# Mutating a minibinder against a phosphocarrier protein

The target is the phosphocarrier protein of Candidatus Kinetoplastibacterium.

Target sequence: MLAKNVTVNNEYGLNATESIKLTNIASSFQSDIFISSNSRRVNAKSIMGVMMLAACNGSNIKIETIGIDSEEAMEAIVDFFSTNAKLS

Starting binder: SRLERILQSLLDEMEGFNERELIEARDVFRGEYGYHKRVLAALKSGGDTPKARDLIRDSDAKTIEEVKQRIAALAELIAVAERKIREAKAAN

Every structure and every change in binding described here comes from computation rather than measurement.

## Polar positions on binder helices 2 and 3

The first mutant changes binder His36, which only grazes target Met48, to Asn. Introduced into the binder, this mutation improves predicted affinity, and the mutant becomes the current lead. Asn36 makes no lasting contact with the target, so the contacts do not explain the gain.

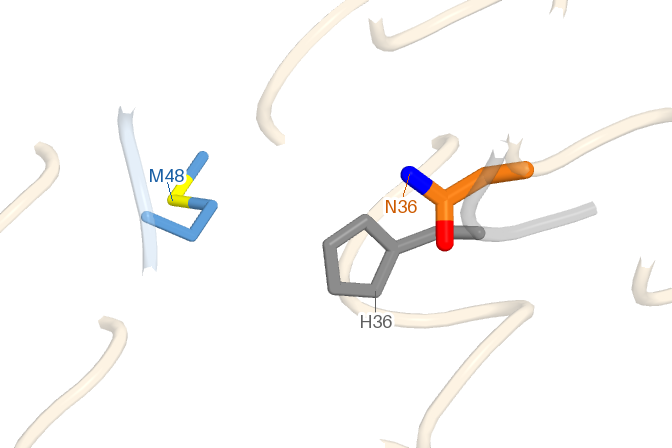
His36 to Asn near target Met48, with the old side chain gray, the new one orange and target residues blue. Dashes in these pictures mark polar contacts in a single prediction; the text goes by what most predictions agree on, which may be fewer bonds.

Binder Asp54, on helix 3, has no stable target contact and is changed to Lys. The expectation is that this strengthens binding, and Lys54 joins the current lead. It forms a salt bridge with target Asp32, although binder Asp58 now lies near that same negative charge. The benefit may come from removing an acid near an acidic target residue more than from the bridge itself.

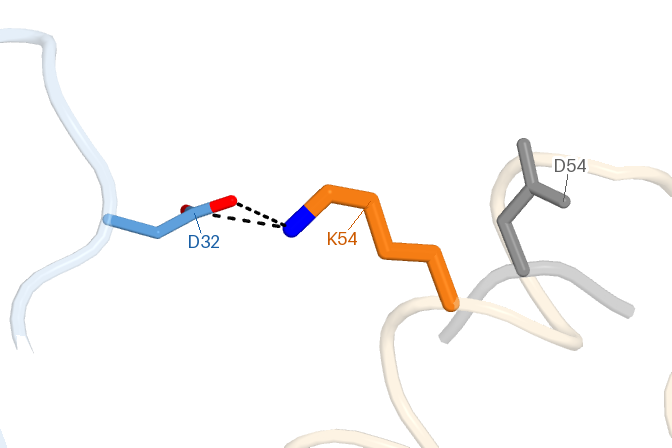
Asp54 to Lys, with target Asp32.

On helix 2, binder Glu32 becomes Asp. The glutamate rests against target Ser46, Ile47 and Met48, hydrogen bonding to the serine and to the backbone of the other two. Carrying Asp32, the binder is predicted to bind far more strongly than the current lead, which it replaces.

The aspartate keeps those hydrogen bonds, though it and binder Leu3 no longer pack against Met48. Binder Glu13 now packs against target Thr17, binder Tyr35 meets target Ser46, and binder Asp60 forms a salt bridge with target Arg40. An acid shorter by one carbon probably holds the same site while letting the surrounding surfaces settle together.

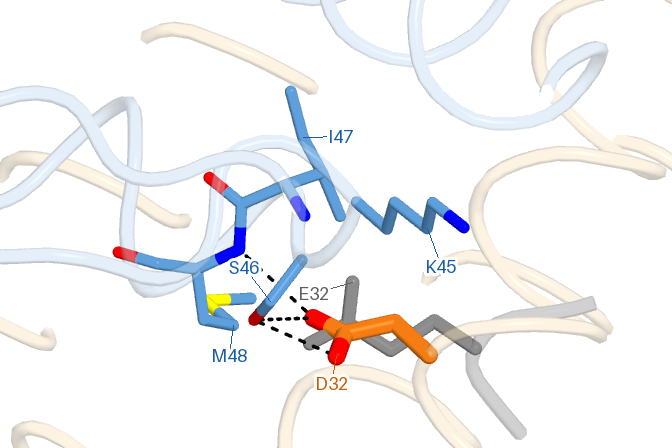
Glu32 to Asp, with target Lys45, Ser46, Ile47 and Met48.

## Facing the target's helices

Binder Leu10, nestled among target Ala16, Ile20, Ile47 and Met51, is changed to Phe. Against the target, this makes for much the same predicted binding, and the current lead stays. The ring reaches the same residues, suggesting that this nonpolar patch accepts extra bulk without rewarding it.

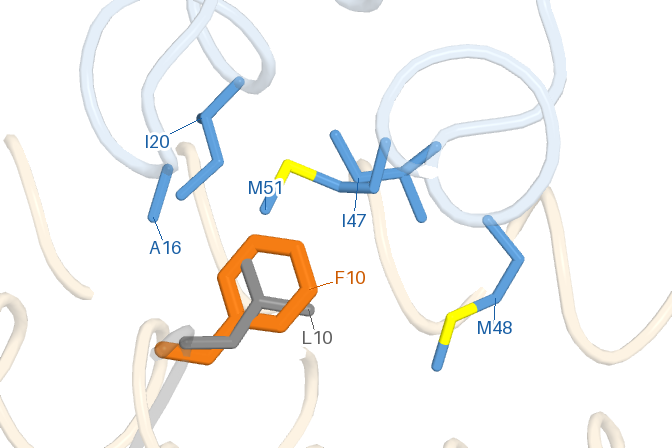
Leu10 to Phe, with target Ala16, Ile20, Ile47 and Met51.

Binder Glu24, which touches and hydrogen bonds to target Asn24, becomes Gln. Predicted affinity for this mutant stays about level, so Glu24 remains. The glutamine loses the hydrogen bond but lies against target Ile20 and Asn24, perhaps an even trade.

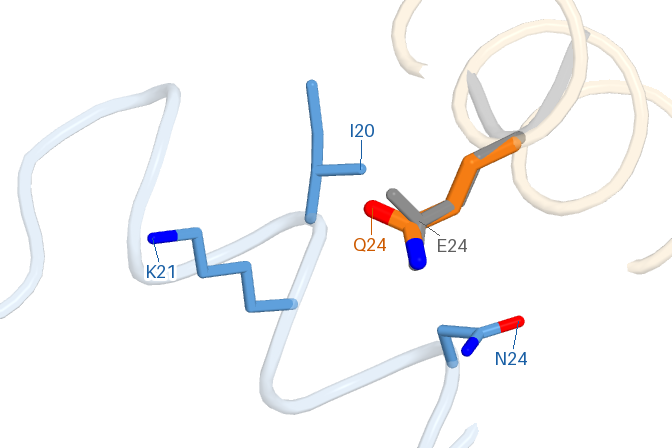
Glu24 to Gln, with target Ile20, Lys21 and Asn24.

On helix 4, binder Leu74 leans on target Met48 and is changed to Val. The mutation roughly conserves modelled affinity and is not kept. Valine still reaches Met48, as binder Ile6 now does, so a smaller nonpolar side chain appears sufficient.

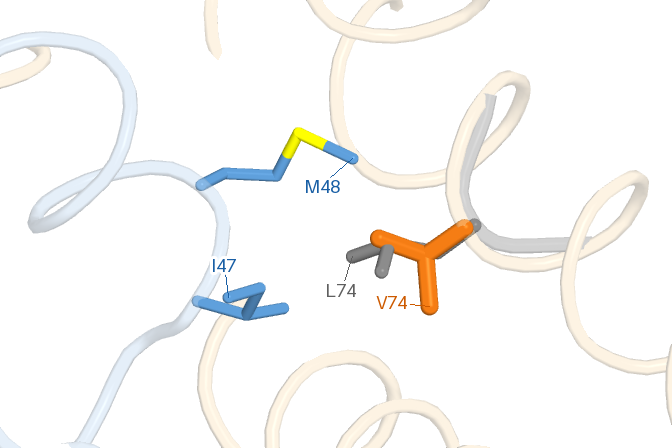
Leu74 to Val, with target Ile47 and Met48.

## Along the target's strands

Binder Lys54, the salt bridge partner of target Asp32, becomes Ile. The prediction is that binding is essentially unchanged, and the current lead keeps Lys. Isoleucine has no persistent target contact yet does as well, which suggests that the earlier gain came mostly from losing binder Asp54.

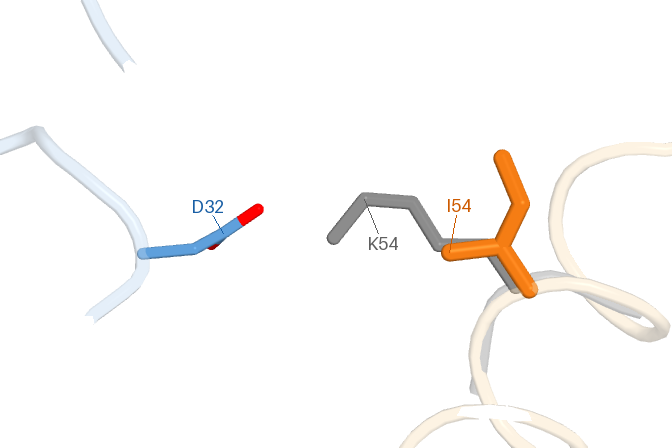
Lys54 to Ile, with target Asp32.

Binder Tyr35 hydrogen bonds to target Asn43 and rests on target Ser46; here it becomes His. Carrying this mutation, the binder is expected to perform much like the current lead, which stands. Histidine only brushes those residues, so the tyrosine's contacts may contribute little.

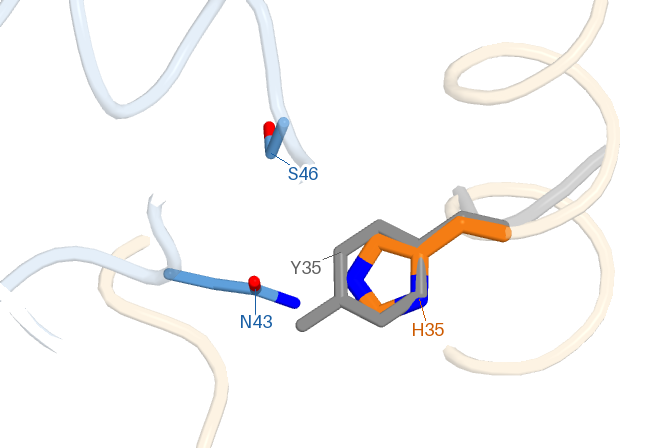
Tyr35 to His, with target Asn43 and Ser46.

Binder Tyr35 to Thr removes the ring beside target Asn43 and Ser46 altogether. This makes for a comparable binder in the model, and Tyr35 stays. Threonine keeps no regular contact with the target, reinforcing the inference that this position carries little of the interface.

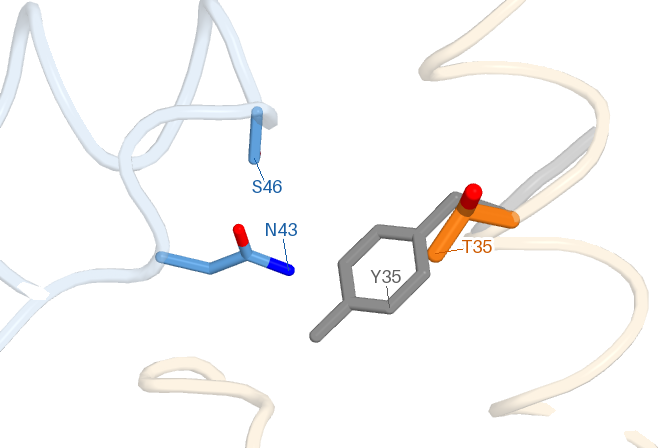
Tyr35 to Thr, with target Asn43 and Ser46.

## The contact faces of binder helices 1 and 2

Binder Glu13, which lies against target Ala16 and Thr17 and hydrogen bonds to the latter, becomes Met. Predicted affinity holds about steady, and the mutation is set aside. Methionine gives up the hydrogen bond and extends to target Ile20, where binder Val28 and Phe29 gain contact and binder Phe17 loses it. These changes plausibly cancel.

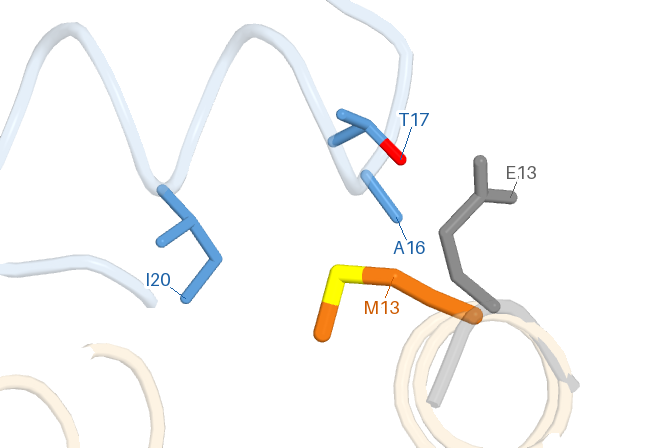
Glu13 to Met, with target Ala16, Thr17 and Ile20.

Binder Asp32, hydrogen bonded to target Ser46 and the backbone of Ile47 and Met48, is changed to Gln. Introduced into the current lead, this mutation severely compromises predicted affinity and is rejected. Glutamine bonds to the backbone of target Lys45 and Ile47, losing the bonds to Ser46 and Met48. Binder Arg2 also loses its hydrogen bond to target Met52. A longer, neutral side chain probably fits poorly where a compact carboxylate can accept bonds from a hydroxyl and neighboring backbone amides.

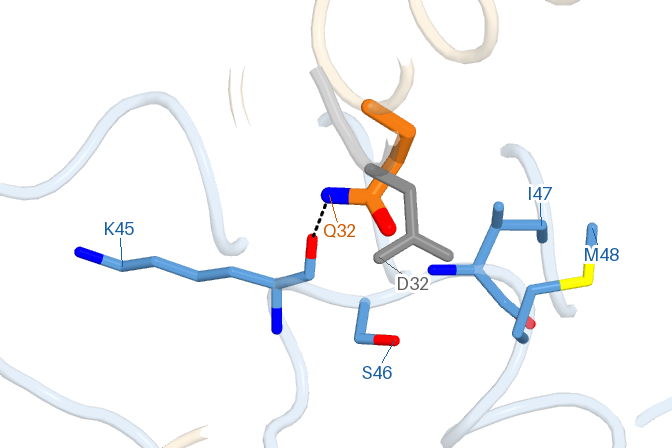
Binder Asp32 to Gln, with target Lys45, Ser46, Ile47 and Met48.

Binder Leu10 to Met alters the side chain contacting target Ala16, Ile20, Ile47 and Met51. The expectation is that binding stays about the same, so Leu10 is retained. Methionine keeps all these partners except Ile20, and its flexible nonpolar chain seems an adequate substitute.

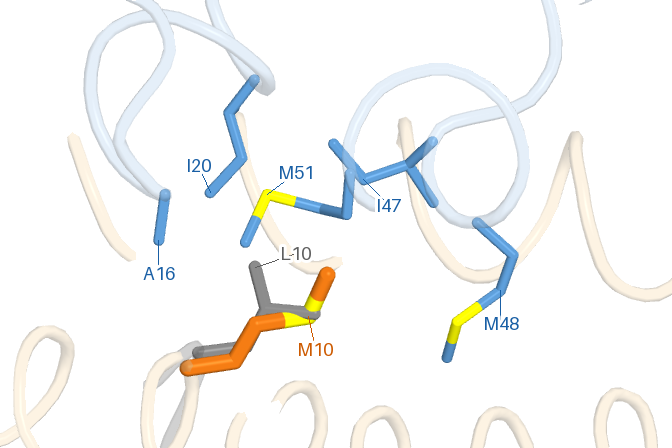
Leu10 to Met, with target Ala16, Ile20, Ile47 and Met51.

Binder Val28, tucked against target Thr23, Asn24 and Ile47, becomes His. With this mutation, the binder is predicted to be weaker than the current lead, and Val28 stays. Histidine gains a hydrogen bond to Asn24 but leaves Ile47, while binder Leu10 loses target Ala16. The new polar bond apparently cannot repay the lost nonpolar packing.

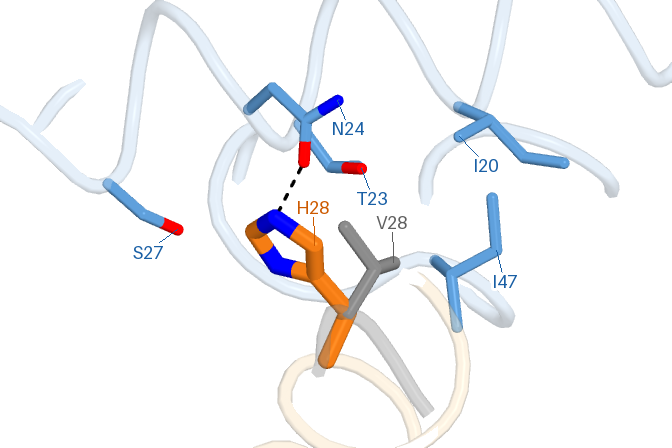
Val28 to His, with target Thr23, Asn24 and Ile47.

Binder Leu10 to Val shortens the side chain that spans target Ala16, Ile20, Ile47 and Met51. The result is an essentially unchanged binder by prediction, and the current lead is kept. Of those residues, valine reaches only Ala16. New hydrogen bonds from binder Glu13 to the backbone of target Ala16 and Thr17 may compensate, or the position may simply tolerate nonpolar residues of varied size.

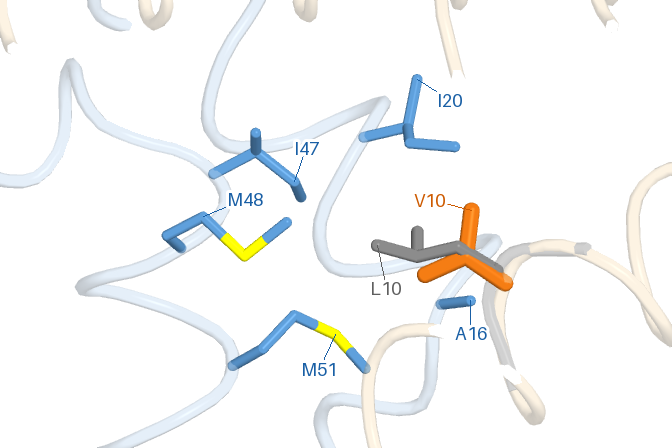
Leu10 to Val, with target Ala16, Ile20, Ile47 and Met51.

Binder Leu3, in only glancing contact with target Met48 and Met52, becomes Ser. Predicted affinity hardly moves, and the mutation is not adopted. Serine is just as marginal a contact, which likely explains why a polar side chain is tolerated here.

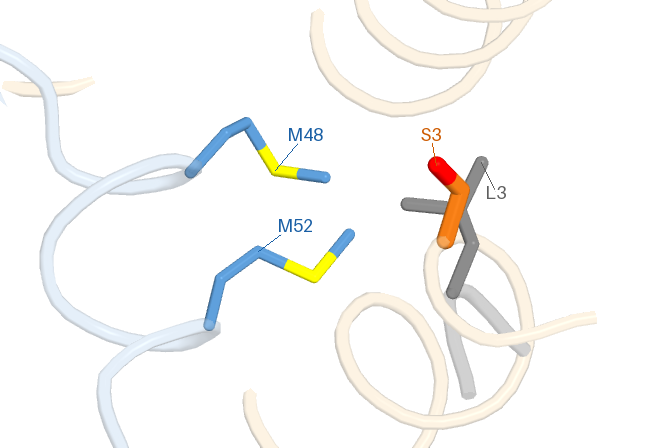
Leu3 to Ser, with target Met48 and Met52.

Binder Asp32 to Ala puts a methyl group in place of the side chain bonded to target Ser46 and the backbone of Ile47 and Met48. This mutation gives a lower computed affinity, and the aspartate stays. Alanine scarcely reaches Ser46 and Ile47, and its side chain cannot hydrogen bond, the probable cause of the loss.

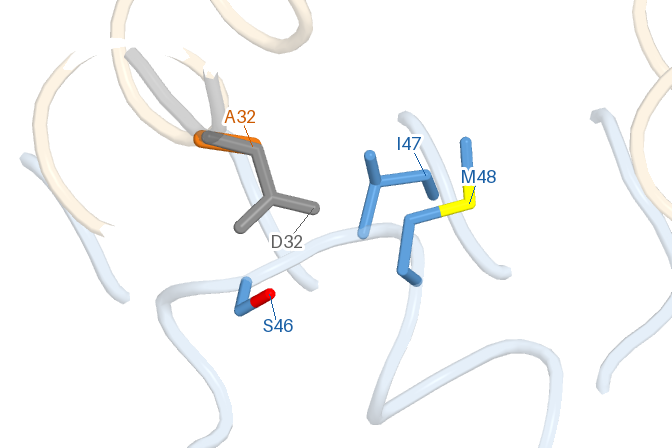
Binder Asp32 to Ala, with target Ser46, Ile47 and Met48.

## The whole interface

The best design combines His36 to Asn, Asp54 to Lys and Glu32 to Asp. It is predicted to bind far better than the starting binder, and its interface is modelled with confidence.

Final binder: SRLERILQSLLDEMEGFNERELIEARDVFRGDYGYNKRVLAALKSGGDTPKARKLIRDSDAKTIEEVKQRIAALAELIAVAERKIREAKAAN

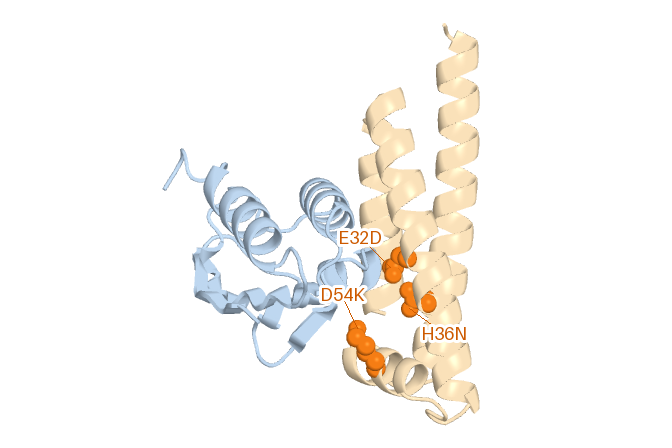
The final complex, with the target pale blue, the binder pale orange and the mutated side chains as orange spheres.

Above all, the predictions favor a short acid at binder position 32, bonded to target Ser46 and the backbone of Ile47 and Met48. Alanine does worse there, and the longer Glu and Gln do far worse. Nearby, they favor the compact, nonpolar binder Val28 over His against target Ile47. They also prefer Lys or Ile to Asp at binder position 54, near target Asp32, and Asn to His at binder position 36.

The other tested binder positions are more forgiving. Position 10 accepts Leu, Phe, Met or Val, position 74 accepts Leu or Val, and positions 3, 13, 24 and 35 tolerate the substitutions tried. The predictions thus favor a precisely placed aspartate surrounded by nonpolar packing, while avoiding a longer side chain at that anchor, a bulky polar one at position 28 and an acid at position 54.